The target is a NUDIX domain-containing protein from Eubacteriales.

Target sequence: MRVLSSGGVIINNNLILLLKKYNGDYVLPKGRIERGESIQEAALREVKEESGITGEIKKYLGKIEYSFINKVRNIRIDKTVHFFLMSTKDTHTKPQSMEGFKTAKFYERDEAIKLMKYSQEREIIRKAIEEYDREKNEEK

Starting nanobody, numbered sequentially: QLQLVESGGGLVQAGGSMRLSCAASRNTFLLAMGWHRQAPGKQRELVAKIDLVGINYADSVKGRFTISRDNTKNTVYLQMNSLKVEDTAVYYCAAYGLTPTGYYWGQGTQVTVSS

The two are predicted to dock like this:
Amino acid sequence: MRVLSSGGVIINNNLILLLKKYNGDYVLPKGRIERGESIQEAALREVKEESGITGEIKKYLGKIEYSFINKVRNIRIDKTVHFFLMSTKDTHTKPQSMEGFKTAKFYERDEAIKLMKYSQEREIIRKAIEEYDREKNEEK
Amino acid sequence: QLQLVESGGGLVQAGGSMRLSCAASRNTFLLAMGWHRQAPGKQRELVAKIDLVGINYADSVKGRFTISRDNTKNTVYLQMNSLKVEDTAVYYCAAYGLTPTGYYWGQGTQVTVSS
């Protein structure tokens, strides 16, 4: 079963937004693309829903692909997730607890990489940091 | 201050073809782009949307209409084939902003399909 999703890496003043699930995992905000949605629209919506953050897209970071077994249905899930670098004007978070997110917080970049559950999302974070730093240097 | 200007509308016989163009005043590479239409007395509806990775069509136009973009010209096209009288509407180009509330619209171009 193939699932298409989109999400974001939100960076504000060198701090990176992570969600912490009730099981302790740290993840990036992301979710399924809905019918008729562009990948940009889905990313903005999921970041807002899961973290309360209103994002502004700055760059497309690419996609990651991974698979897992849904043990309830005993089905292989093949997931594709598109990611965008985002900025925000307001860092006040509202984690979506009913969807399993305990906290939404901004972390120092090195800490964010260490906390991140999934290796492919760590690489997306590194790419986001490179693009964020490039944009800051170009503004100077 | 993205500006969108549609062109290519007009009168066409049922079964005919027409191509709409939407020129953007600046680079739209990161934006999703699309076409909506509004028939008299009806609500505006999505026709086609193109983003960085894929294309979505309304069921009523699937197989007959094709959206494409030329990023070097900052232009989006809607090729309309096998036109029906019910395709008569004002067609609007749309750009979906880089924020949840940032949508941009063109002025619209009339397409009239006669039987």

All structures and outcomes here come from computation, not from experiment.

## Positions 31 and 99

Q: Is the binder better, worse or tied with leucine 31 to tyrosine in CDR1 and threonine 99 to arginine in CDR3?

A: Better, as predicted, and this becomes the working design. Old and new side chains alike graze target Gln40 from position 31 and rest against target Glu56 from position 99, so the contacts do not explain the gain.

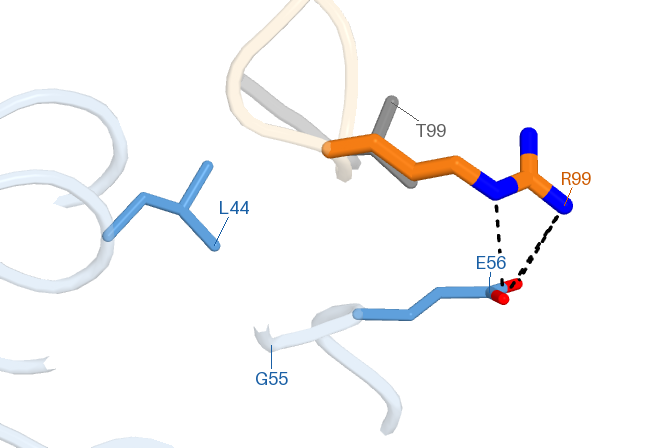
Threonine 99 to arginine, with the old side chain gray, the new one orange and target Leu44, Gly55 and Glu56 blue. Only one of the repeated predictions is pictured each time, with dashes for its possible hydrogen bonds; the discussion ignores those that don't recur across predictions.

## Positions 30 and 52

Q: Which binds more tightly, the working design or a variant with leucine 30 to glutamine in CDR1 and leucine 52 to methionine in CDR2?

A: The working design, by a wide predicted margin. Gln30 adds a hydrogen bond to the backbone of target Tyr60 but loses contact with target Lys58. Met52 keeps leucine's contacts with target Ile39 and Tyr60 but not Phe84. Either loss of packing could be responsible.

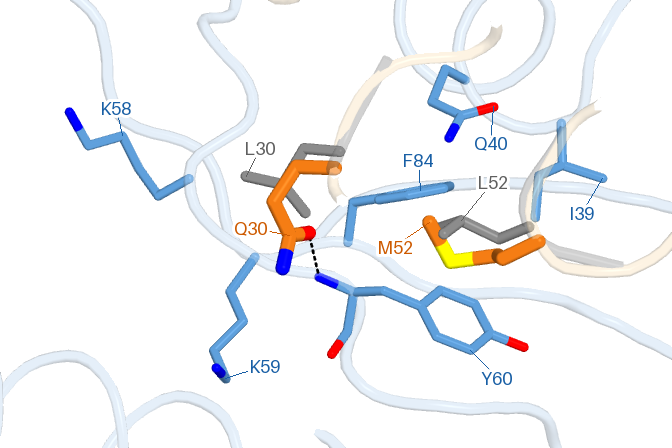
Leucine 30 to glutamine and leucine 52 to methionine, near target Gln40, Lys58, Tyr60 and Phe84.

## Positions 32 and 49

Q: Is binding tighter, looser or the same with alanine 32 to serine in CDR1 and lysine 49 to tyrosine in CDR2?

A: Predicted to be much looser. Ala32 only brushes the target, whereas Lys49 forms a salt bridge with target Glu41 and a hydrogen bond to the backbone of target Gly36. The variant cannot be placed reliably. Losing the lysine's charge is a plausible cause, though neither mutation is isolated.

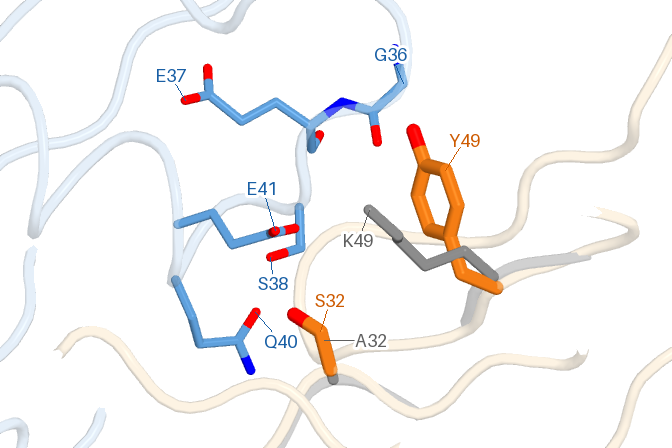
Alanine 32 to serine and lysine 49 to tyrosine, laid onto the earlier pose near target Gly36, Ser38 and Glu41.

## Position 52

Q: How does leucine 52 to phenylalanine rate as a change to binding?

A: Very harmful, the prediction suggests. Leu52 nestles against target Ile39, Tyr60 and Phe84. The variant's binding geometry is uncertain, but a rigid ring may fit this hydrophobic patch poorly.

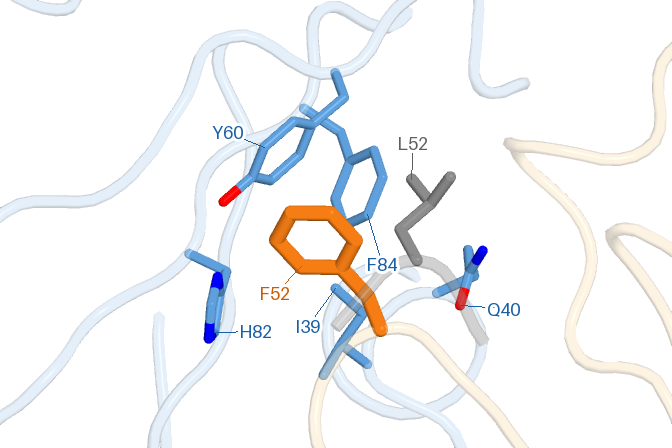
Leucine 52 to phenylalanine, near target Ile39, Tyr60 and Phe84.

## Position 96

Q: Is tyrosine 96 to glutamine, in CDR3, better, worse or a tie?

A: Far worse, as computed. Tyr96 lies against target Glu41, and glutamine probably cannot replace the surface that tyrosine offers. No dependable model shows where it would sit.

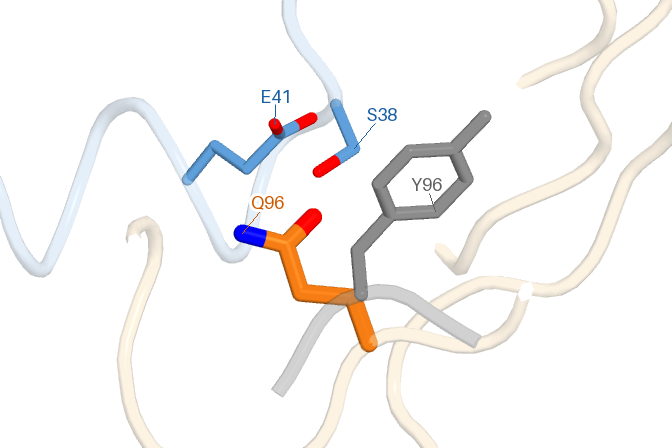
Tyrosine 96 to glutamine, laid onto the earlier pose beside target Ser38 and Glu41.

## Position 53

Q: Does the binder hold more tightly with or without valine 53 to phenylalanine in CDR2?

A: Without it, by a large predicted margin. Val53 fits against target Ile39 and His82. The variant has no trustworthy placement, so crowding by the larger ring is only an inference.

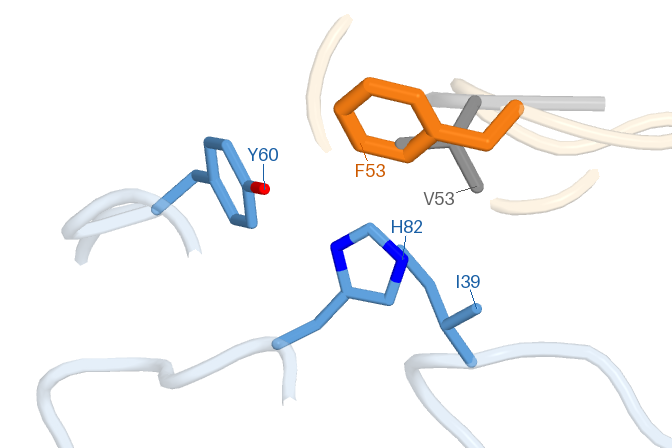
Valine 53 to phenylalanine, near target Ile39, Tyr60 and His82.

## Positions 96 and 99

Q: What is the verdict on tyrosine 96 to phenylalanine together with arginine 99 to glutamate?

A: Much looser predicted binding. Phe96 touches target Gln40 and Leu44 as well as Glu41, but binder Pro100 loses its contact with Leu44. Glu99 still lies against target Glu56, now bringing two negative charges together. Repulsion, altered packing or the missing hydroxyl could each contribute.

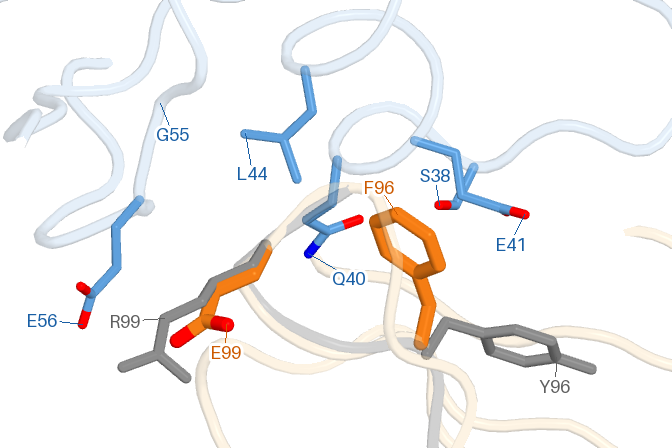
Tyrosine 96 to phenylalanine and arginine 99 to glutamate, near target Gln40, Glu41, Leu44 and Glu56.

## Position 96

Q: Is tyrosine 96 to arginine beneficial, harmful or neutral?

A: Expected to be very harmful. Arginine could in principle pair with target Glu41, which Tyr96 leans on, but no convincing complex emerges. An opposite charge seems a poor substitute for tyrosine's fit.

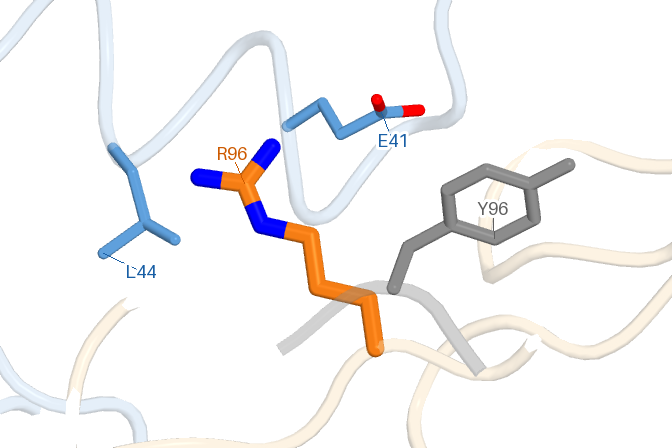
Tyrosine 96 to arginine, laid onto the earlier pose beside target Glu41 and Leu44.

## Position 96

Q: Is tyrosine 96 to phenylalanine alone better, worse or a tie?

A: Far worse in the prediction, even without Glu99. Only a hydroxyl is removed, yet the binder can no longer be positioned with confidence. That group appears important, although Tyr96 shows only packing against target Glu41, so the contacts do not reveal why.

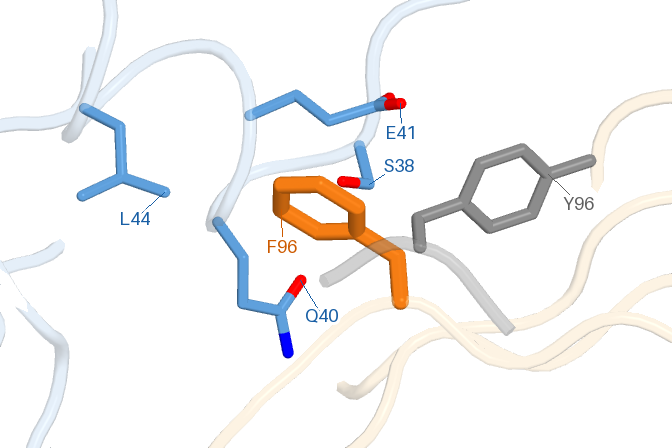
Tyrosine 96 to phenylalanine, near target Ser38, Gln40, Glu41 and Leu44.

## Position 99

Q: Which binds more tightly, the arginine 99 to serine variant or the working design?

A: Neither; their predicted binding looks equivalent, and Arg99 stays. Serine gives up arginine's contact with target Glu56 and only skims target Leu44 and Gly55. A positive charge here apparently adds little.

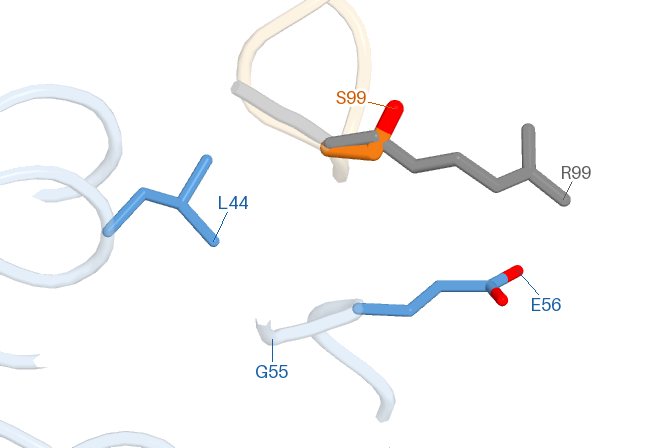
Arginine 99 to serine, near target Leu44, Gly55 and Glu56.

## Position 99

Q: Does arginine 99 to threonine give tighter, looser or the same binding?

A: Tighter, as modelled, so the starting residue returns to the working design. Both side chains rest against target Glu56, and compact, branched threonine may fit better than long arginine or smaller serine. Tyr31 is now the only difference from the start, which points to it as the source of the first design's gain.

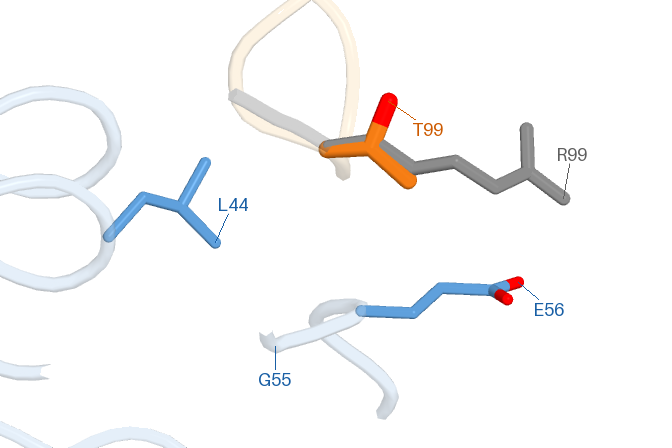
Arginine 99 to threonine, near target Leu44, Gly55 and Glu56.

## Position 52

Q: How does leucine 52 to proline rate?

A: Very harmful to predicted binding. Proline probably cannot match leucine's reach toward target Ile39, Tyr60 and Phe84, and it may distort the loop. The modelled complex is too uncertain to tell.

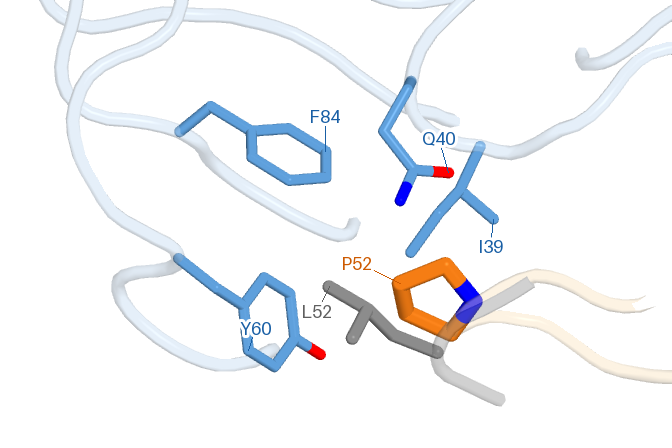
Leucine 52 to proline, laid onto the earlier pose near target Ile39, Tyr60 and Phe84.

## Position 52

Q: Is leucine 52 to glutamine better, worse or a tie?

A: Predicted to be far worse. Glutamine trades packing against target Ile39, Tyr60 and Phe84 for a hydrogen bond to target Gln40. Elsewhere, binder Asn56 settles against target Gly36, while binder Asp59 loses its salt bridge with target Arg35. The new contacts seem unable to repay these losses.

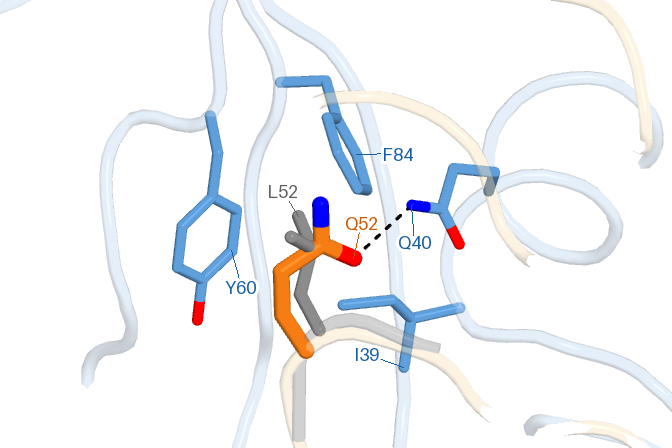
Leucine 52 to glutamine, near target Ile39, Gln40, Tyr60 and Phe84.

## Position 56

Q: Which binds more tightly, the working design or a variant with asparagine 56 to tyrosine in CDR2?

A: The variant is predicted to, and it becomes the working design. Asn56 hardly reaches target Gly36 and Glu37, whereas Tyr56 lies against target Arg35 and Gly36. A broad ring plausibly suits this loop, where glycine leaves the backbone exposed and arginine offers a long side chain to lean on.

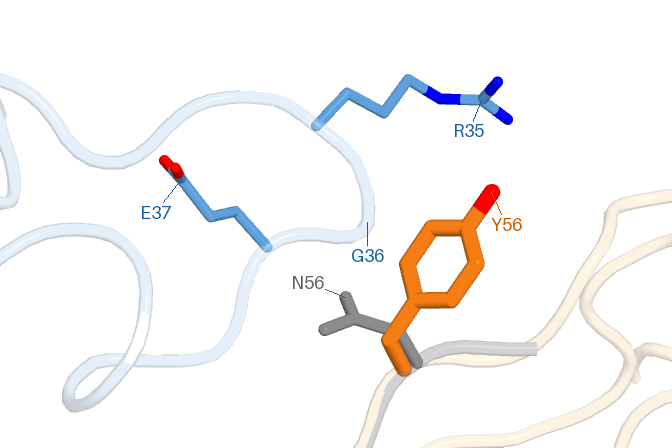
Asparagine 56 to tyrosine, near target Arg35, Gly36 and Glu37.

## Positions 31 and 32

Q: What is the verdict on tyrosine 31 to methionine together with alanine 32 to serine?

A: Looser predicted binding, so neither is kept. Met31, like tyrosine, just grazes target Gln40. Ser32 turns alanine's faint contact with target Ser38 into a hydrogen bond. These contacts do not explain the decline, and neither mutation can be singled out.

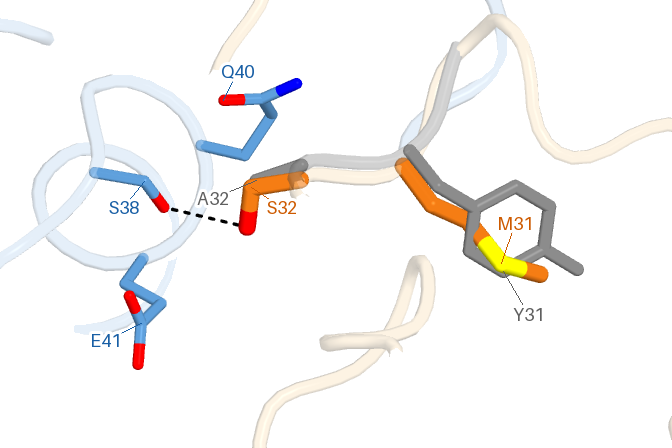
Tyrosine 31 to methionine and alanine 32 to serine, near target Ser38, Gln40 and Glu41.

## What the predictions favor

The best design overall carries leucine 31 to tyrosine and asparagine 56 to tyrosine. It ranks far above the start, with a confidently predicted interface.

Final sequence: QLQLVESGGGLVQAGGSMRLSCAASRNTFLYAMGWHRQAPGKQRELVAKIDLVGIYYADSVKGRFTISRDNTKNTVYLQMNSLKVEDTAVYYCAAYGLTPTGYYWGQGTQVTVSS

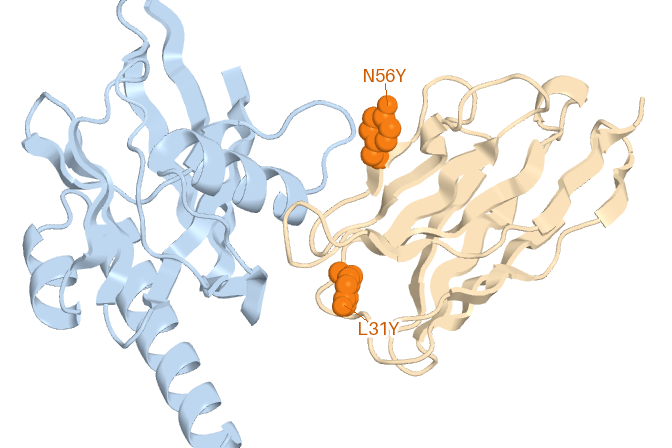
The whole final complex, with the target pale blue, the binder pale orange and side chains that differ from the start as orange spheres.

The predictions favor moderately sized aliphatic side chains, binder Leu52 and Val53, against the target patch formed by Ile39, Tyr60, His82 and Phe84. They favor tyrosine at binder position 96 against target Glu41, at 56 against target Arg35 and Gly36, and at 31 for reasons the contacts leave open. Threonine is the best residue tried at position 99, beside target Glu56.

The best design also keeps salt bridges from binder Lys49 to target Glu41 and from binder Asp59 to target Arg35. Binder Leu30, Asp51, Leu98 and Tyr103 form hydrogen bonds with target Gln40, Ile39, Ile57 and Glu41 respectively, though none of these binder residues is tested alone.

The changes to avoid, by these predictions, are phenylalanine at binder position 52 or 53, proline or glutamine at 52, and replacing Tyr96, even with phenylalanine. An added hydrogen bond or a promising charge is no guarantee of tighter predicted binding, especially when it costs existing packing.